# A nanobody against a FeoA-like domain, mutation by mutation

A phenylalanine on a helix is the landmark of this site on the target, a ferrous iron transporter FeoA-like domain-containing protein from Eubacteriales. The structures here are modelled, and every binding effect is a prediction drawn from them, not a measurement.

Target sequence: MEGVGCMPLTMAREGEENVIKKIGGREETRQFLENLGFVSGGTVTVISEINGNMIVNVKDSRVAIGKDMANHIMV

Starting nanobody: QVQLVESVGGLVQPGDSLRLSCAASGPISDSNPMAWFRQVPGKEREFVSHIYLDSIMQYADSVEGRFTISRDSAKRTVYLQMNTLAPEDTAAYYCAAAARPSPDVSDPEIYQSWGQGTLVTVSS

A model of the two together, with the target as the first chain:
Amino acid sequence: MEGVGCMPLTMAREGEENVIKKIGGREETRQFLENLGFVSGGTVTVISEINGNMIVNVKDSRVAIGKDMANHIMV
Amino acid sequence: QVQLVESVGGLVQPGDSLRLSCAASGPISDSNPMAWFRQVPGKEREFVSHIYLDSIMQYADSVEGRFTISRDSAKRTVYLQMNTLAPEDTAAYYCAAAARPSPDVSDPEIYQSWGQGTLVTVSS
Repeated sequence: MEGVGCMPLTMAREGEENVIKKIGGREETRQFLENLGFVSGGTVTVISEINGNMIVNVKDSRVAIGKDMANHIMV
Repeated sequence: QVQLVESVGGLVQPGDSLRLSCAASGPISDSNPMAWFRQVPGKEREFVSHIYLDSIMQYADSVEGRFTISRDSAKRTVYLQMNTLAPEDTAAYYCAAAARPSPDVSDPEIYQSWGQGTLVTVSS
């Protein structure tokens, strides 16, 4: 079974570049993330986890995302 | 209408930690982005950190890894945990809130509400 690209960002390995498949959740949240560069077909890399937040790199920007939100970002 | 009041800052030693809080009153929720800025005399306000929906955070390069922004929506309070403080962190720290989210989070012009500021001094 190939679940390739169908996992929440919270399951991604640190240092691995992933291609964003879709972003779920509320429209305003999705819109804001898209404006930061979180778009389908774009890439995201998990850098670390600090205090329950995931630090990620997207389009040369560092963004910290809470785990509940990161669960809505499918890669 | 939104009023922001920062906690008392302090005088600390290099390497110390300090936690600032900002209590918000008025028509504000987690849908209102909040941020911390700081200002050294003679310089423009510098972006420190931003939080939106309690779950999306951004940091200035100079503080990333050392500072953490968080928000307790039940208490209408935003926090800045400052670890590994250094003399260059000495500044007046300001809490700010925006009516709507914007991707230009580091631009002070997007914020309509500001606290009066609190002084943090890290001895050299």

Numbering is sequential along each chain, not by an antibody scheme. Initially, the binder's His50, Tyr52 and Ile56 in CDR2 and Pro101 in CDR3 surround that phenylalanine, Phe32. Binder Ser55 and Met57 make main-chain hydrogen bonds to target Gly66 and Ala64, and framework Glu64 forms a salt bridge with target Arg62. Each design mutates the best nanobody so far, the template, and is compared with it.

## 1. Ile56→Leu, Ser102→Asn

Computed for Ile56→Leu with Ser102→Asn: weaker binding to the target. In the template, Ile56 rests against target Phe32, Leu33 and Met69, while Ser102 in CDR3 only grazes Phe32. The variant cannot be placed reliably, so neither mutation can be singled out.

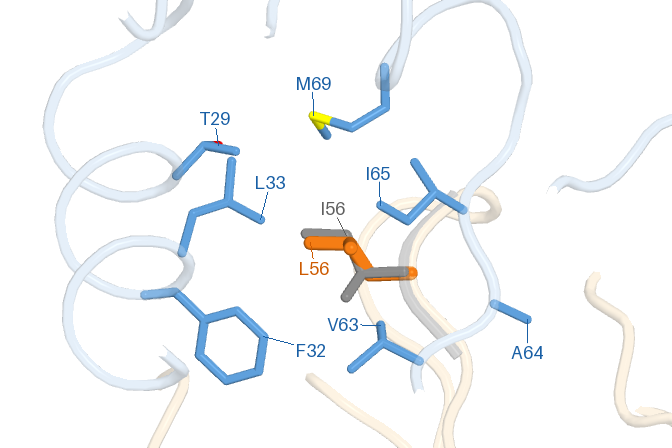
Ile56→Leu, with the old side chain gray, the new one orange and target residues, including Phe32, Leu33 and Met69, blue. Dashes in these pictures mark polar contacts in a single prediction; the text counts only contacts that most of the models share.

## 2. Ile56→Leu

In the model, Ile56→Leu alone appears to compromise binding severely. Leucine is just as hydrophobic but branches one carbon farther out, and again no dependable pose emerges. In this background, shape seems to matter beside target Phe32. The template keeps isoleucine.

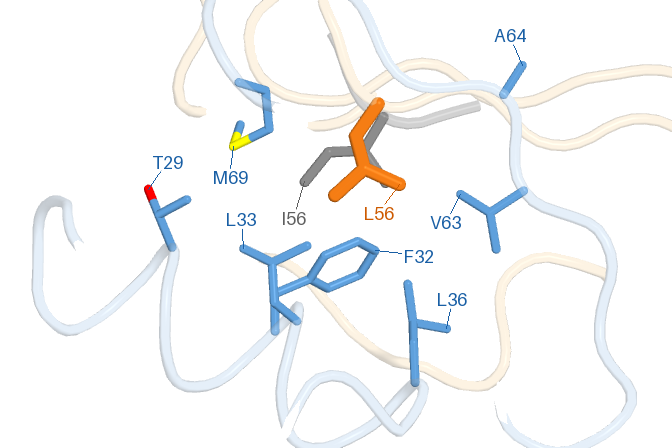
Ile56→Leu beside target Phe32, Leu33, Leu36 and Met69.

## 3. Ala99→Arg

For the Ala99→Arg variant, predicted binding is about level with the template. Neither side chain at this CDR3 position holds a contact with the target, which may be why the added bulk and charge matter little. The mutation is not carried forward.

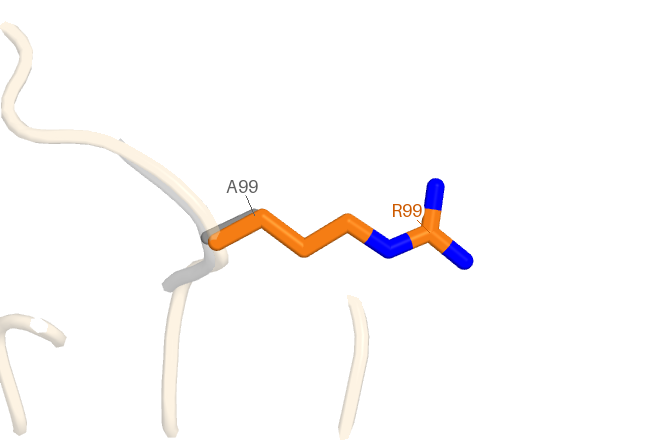
Ala99→Arg, with no target residue near enough to draw.

## 4. Pro101→Asp

Computed for Pro101→Asp: much weaker binding. Proline lays its ring against target Phe32, whereas the aspartate variant has no convincing placement. A carboxylate is a poor partner for an aromatic face, and losing proline may also loosen CDR3.

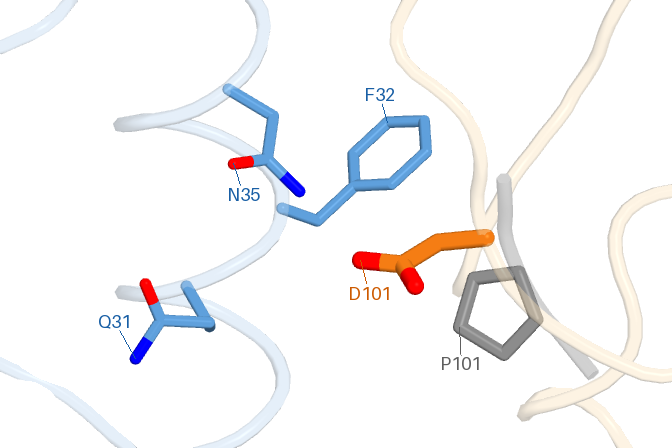
Pro101→Asp near target Gln31, Phe32 and Asn35.

## 5. Asp54→Glu, Gln58→Met

Asp54→Glu with Gln58→Met, both in CDR2, appears to boost predicted binding. Gln58 only brushes target Phe32, Leu36, Arg62 and Val63, but methionine settles against Leu36 and Val63. Position 54 makes no lasting contact either way. Covering that nonpolar patch is the likelier explanation, though neither mutation is tested alone. This design becomes the template.

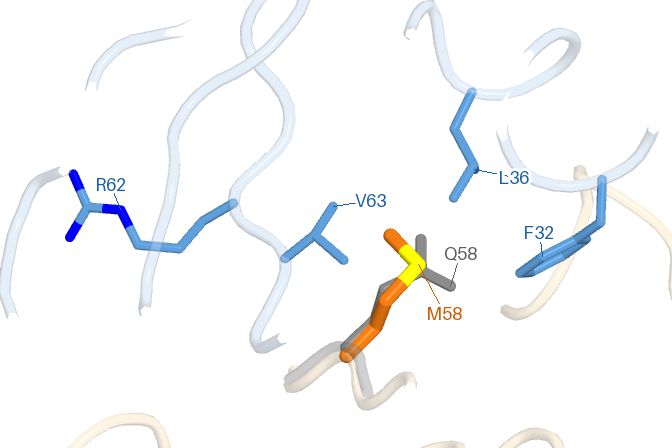
Gln58→Met with target Phe32, Leu36, Arg62 and Val63.

## 6. Ser55→Tyr, Met57→His

For Ser55→Tyr with Met57→His, the predicted result is a large loss relative to the template. Both original residues hydrogen-bond to the target strand through their backbones, and Met57 also lies against target Asn53 and Ala64. Two rings might disturb that pairing, but the variant's pose is too uncertain to tell.

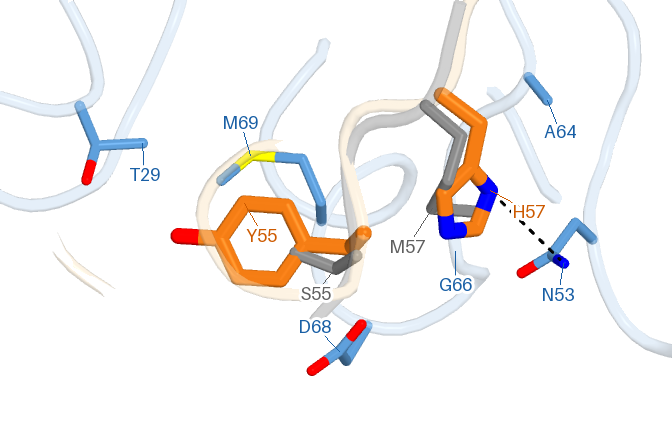
Ser55→Tyr and Met57→His near target Asn53, Ala64, Gly66 and Met69.

## 7. Arg100→Leu

Computed for Arg100→Leu: far weaker binding. Neither residue at this CDR3 position engages the target consistently, yet binder Ile56 loses its contact with target Met69. The effect may be indirect, since the local contacts do not explain it.

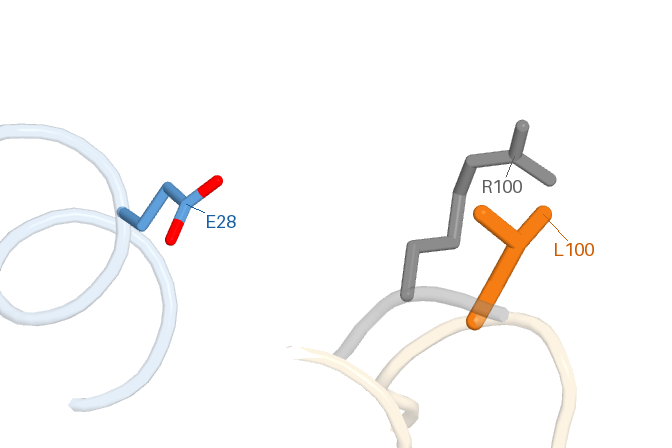
Arg100→Leu near target Glu28.

## 8. Ile56→Pro

In the model, Ile56→Pro appears to damage binding badly, and no trustworthy complex results. Proline probably cannot fill isoleucine's place among target Phe32, Leu33 and Met69, and it constrains the backbone between the binder's two strand-pairing residues.

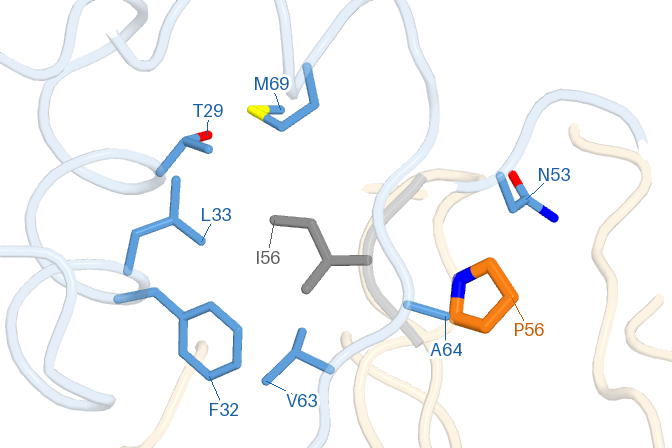
Ile56→Pro laid onto the template's pose, beside target Phe32, Leu33 and Met69.

## 9. Tyr52→Leu, Ser55→Trp, Met58→Tyr, Ser102→Trp

With Tyr52→Leu, Ser55→Trp, Met58→Tyr and Ser102→Trp, predicted binding falls far below the template's. The tyrosine against target Thr29 and Phe32 goes, as does the methionine against Leu36 and Val63, while three bulky aromatics arrive. Crowding is plausible, but without a reliable pose the cause stays open.

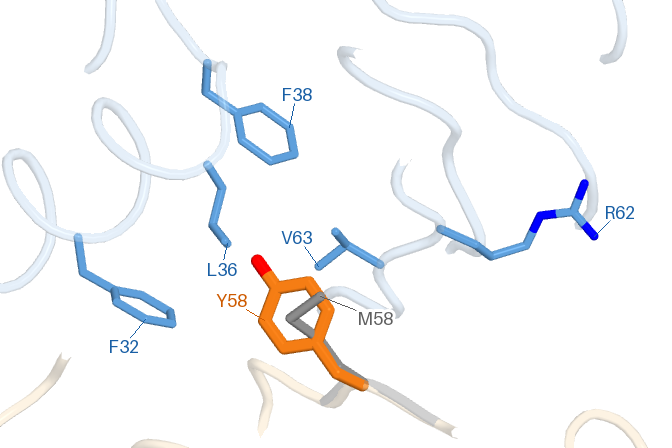
Met58→Tyr laid onto the template's pose, near target Leu36, Phe38 and Val63.

## 10. Ser31→Tyr

Computed for Ser31→Tyr: tighter binding. Serine in CDR1 hardly reaches Arg26, on a target loop, whereas tyrosine both lies against it and hydrogen-bonds to it. A long aromatic side chain with a polar tip suits arginine, which probably explains the gain. Tyr31 joins the template.

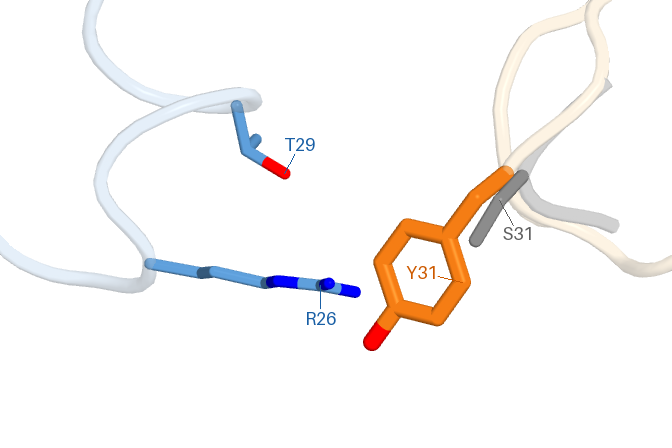
Ser31→Tyr with target Arg26 and Thr29.

## 11. Leu53→Met, Ser55→Gln, Ser102→Thr, Val105→Arg

Together, Leu53→Met, Ser55→Gln, Ser102→Thr and Val105→Arg appear to weaken predicted binding sharply. Gln55 keeps the main-chain bond to target Gly66, and adds packing with Gly66 and Met69 and a hydrogen bond to the Met69 backbone. Binder positions 53 and 102 remain marginal, and 105 shifts its light touch from target Phe32 to Leu36 and Ser61. These contacts do not account for the loss: a busier interface need not be a better one.

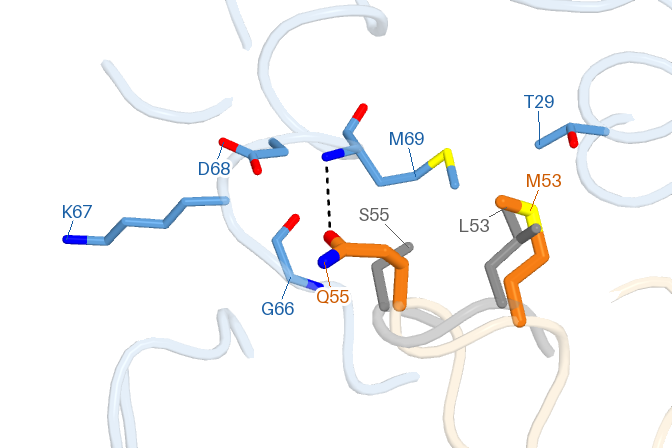
Ser55→Gln and Leu53→Met near target Thr29, Gly66 and Met69.

## 12. Ile56→Leu, Ser102→Asn, Asp104→Arg, Glu109→Arg

For Ile56→Leu, Ser102→Asn, Asp104→Arg and Glu109→Arg, the predicted result is a gain over the template. Leu56 retains target Phe32 and Met69 and trades Leu33 for Leu36 and Val63. Asn102 only skims Phe32, and CDR3 positions 104 and 109 have no steady target partner before or after.

The first two mutations were unfavorable in design 1, so context evidently matters. Met58 and Tyr31, acquired since, may help accommodate leucine, or the two charge reversals may act at a distance. All four mutations are carried forward.

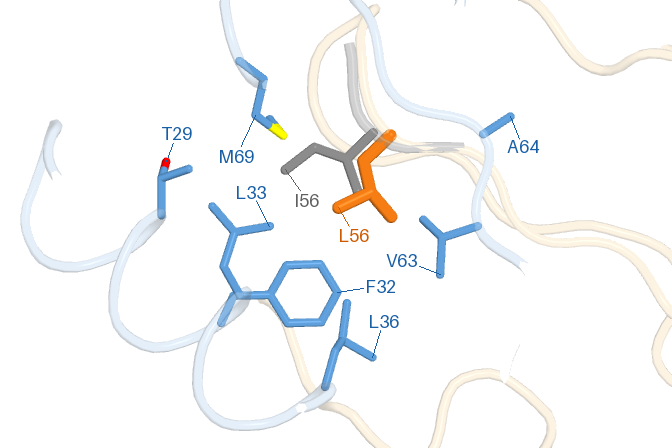
Ile56→Leu among target Phe32, Leu36, Val63 and Met69.

## 13. His50→Tyr, Leu56→Met, Pro101→His, Asn102→Met

Computed for His50→Tyr, Leu56→Met, Pro101→His and Asn102→Met: much weaker binding. His50, Leu56 and Pro101 all bear on target Phe32, with Pro101 also meeting target Glu28. The variant finds no settled pose, perhaps because so much of the ring's enclosure changes at once.

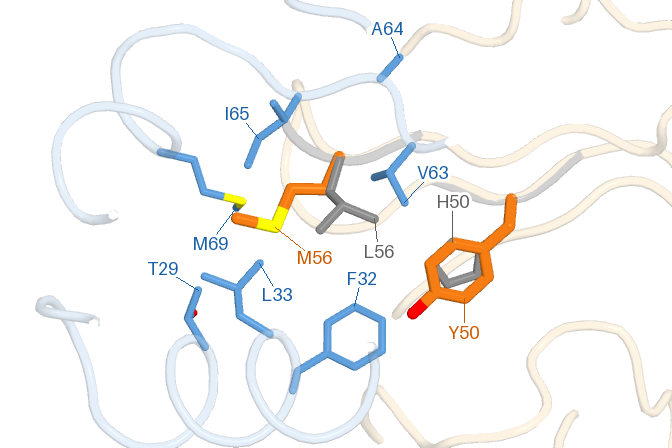
Leu56→Met and His50→Tyr laid onto the template's pose, near target Phe32, Val63 and Met69.

## 14. Tyr52→Val

In the model, Tyr52→Val appears to compromise binding heavily. In this template Tyr52 hydrogen-bonds to target Thr29 and fits against Thr29, Phe32 and Met69. Valine has no hydroxyl and is presumably too short to span them, and the variant cannot be positioned with confidence.

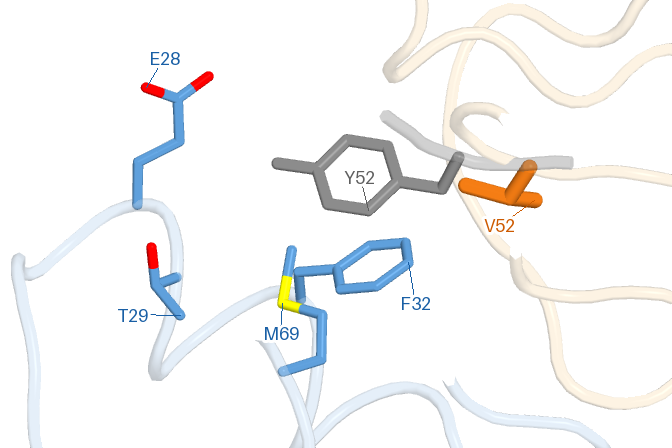
Tyr52→Val with target Glu28, Thr29, Phe32 and Met69.

## 15. Ser55→Asp, Pro101→Leu, Pro103→Gly, Val105→Met

For Ser55→Asp, Pro101→Leu, Pro103→Gly and Val105→Met, the prediction is a steep loss against the template. The two prolines had covered target Glu28, Phe32 and Asn35, and Ser55 sat by target Gly66 and Met69. No clear pose remains; a floppier CDR3 or a charge beside the methionine could each contribute.

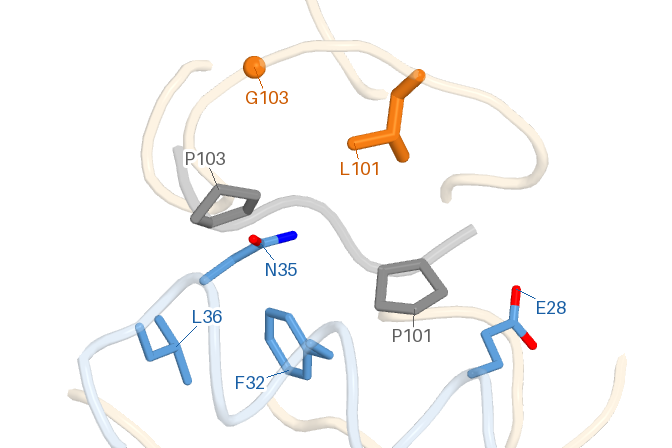
Pro101→Leu and Pro103→Gly laid onto the template's pose, near target Glu28, Phe32 and Asn35.

## 16. Tyr52→Leu, Leu53→Asp, Leu56→Ile, Pro101→Ala

Computed for Tyr52→Leu, Leu53→Asp, Leu56→Ile and Pro101→Ala: far weaker binding. Three partners of target Phe32 change, the Tyr52 hydroxyl disappears, and a charge enters near target Thr29 and Met69. The pose is unresolved, and the return to isoleucine cannot be judged separately.

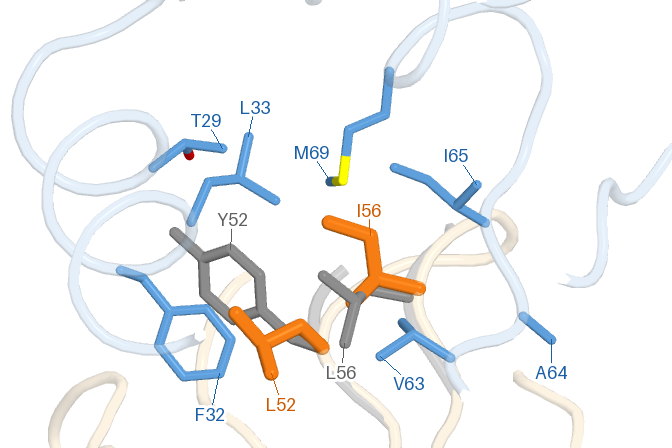
Leu56→Ile and Tyr52→Leu laid onto the template's pose, near target Thr29, Phe32 and Met69.

## 17. Tyr52→Phe

Tyr52→Phe appears to cut predicted binding drastically. The ring still meets target Thr29 and Phe32, but the hydrogen bond to Thr29 and the packing with Met69 are gone. Only the hydroxyl differs, so this result, along with the valine one, suggests that it helps anchor the residue.

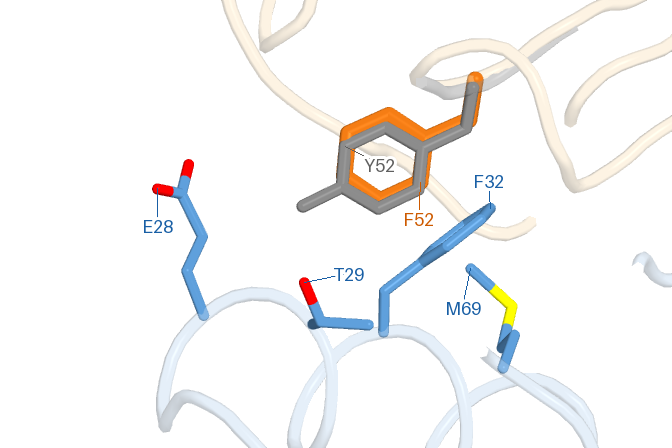
Tyr52→Phe with target Thr29, Phe32 and Met69.

## 18. Leu56→Ser

For Leu56→Ser, predicted binding drops well below the template's, and no credible pose emerges. A small polar side chain would likely leave target Phe32, Leu36, Val63 and Met69 poorly covered where leucine had bridged them.

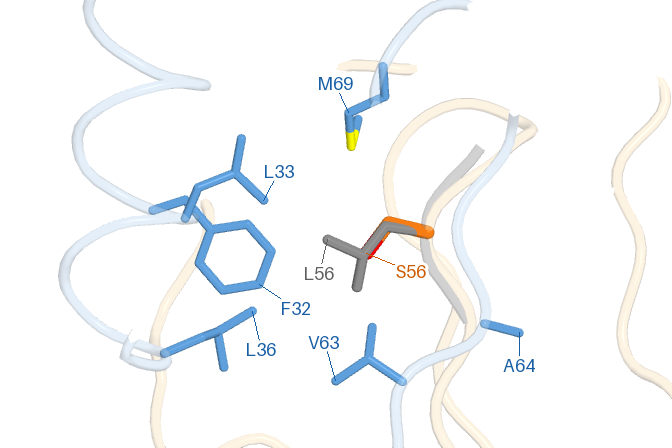
Leu56→Ser laid onto the template's pose, among target Phe32, Leu36, Val63 and Met69.

## The final nanobody

Design 12 is the best overall and is predicted to bind far better than the start, with a confidently modelled interface. It carries Ser31→Tyr, Asp54→Glu, Ile56→Leu, Gln58→Met, Ser102→Asn, Asp104→Arg and Glu109→Arg.

Final sequence: QVQLVESVGGLVQPGDSLRLSCAASGPISDYNPMAWFRQVPGKEREFVSHIYLESLMMYADSVEGRFTISRDSAKRTVYLQMNTLAPEDTAAYYCAAAARPNPRVSDPRIYQSWGQGTLVTVSS

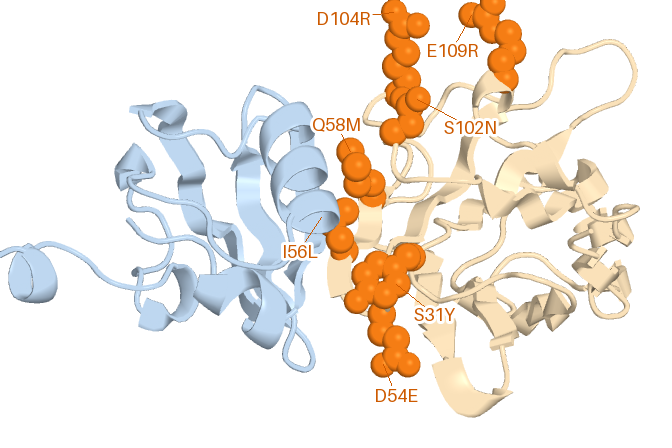
The final complex, with the target pale blue, the binder pale orange and side chains that differ from the start as orange spheres.

## What this target wants

The predictions favor enclosing target Phe32 with binder His50, Tyr52, Pro101 and a branched aliphatic residue at 56: isoleucine in the starting background, leucine in the final one. Position 52 wants tyrosine, hydroxyl included, for target Thr29. At the edges, they favor tyrosine at 31 against target Arg26 and probably methionine at 58 over target Leu36 and Val63.

The best design also retains the main-chain pairing of binder Ser55 and Met57 with the target strand, Pro103 against target Asn35, and the Glu64 salt bridge to target Arg62, though none is tested alone.

The predictions argue against proline or serine at binder position 56, aspartate at 101, and leucine at 100, even though Arg100 makes no steady contact. Every combination that enlarges Ser55 also fares poorly, although other mutations may be responsible.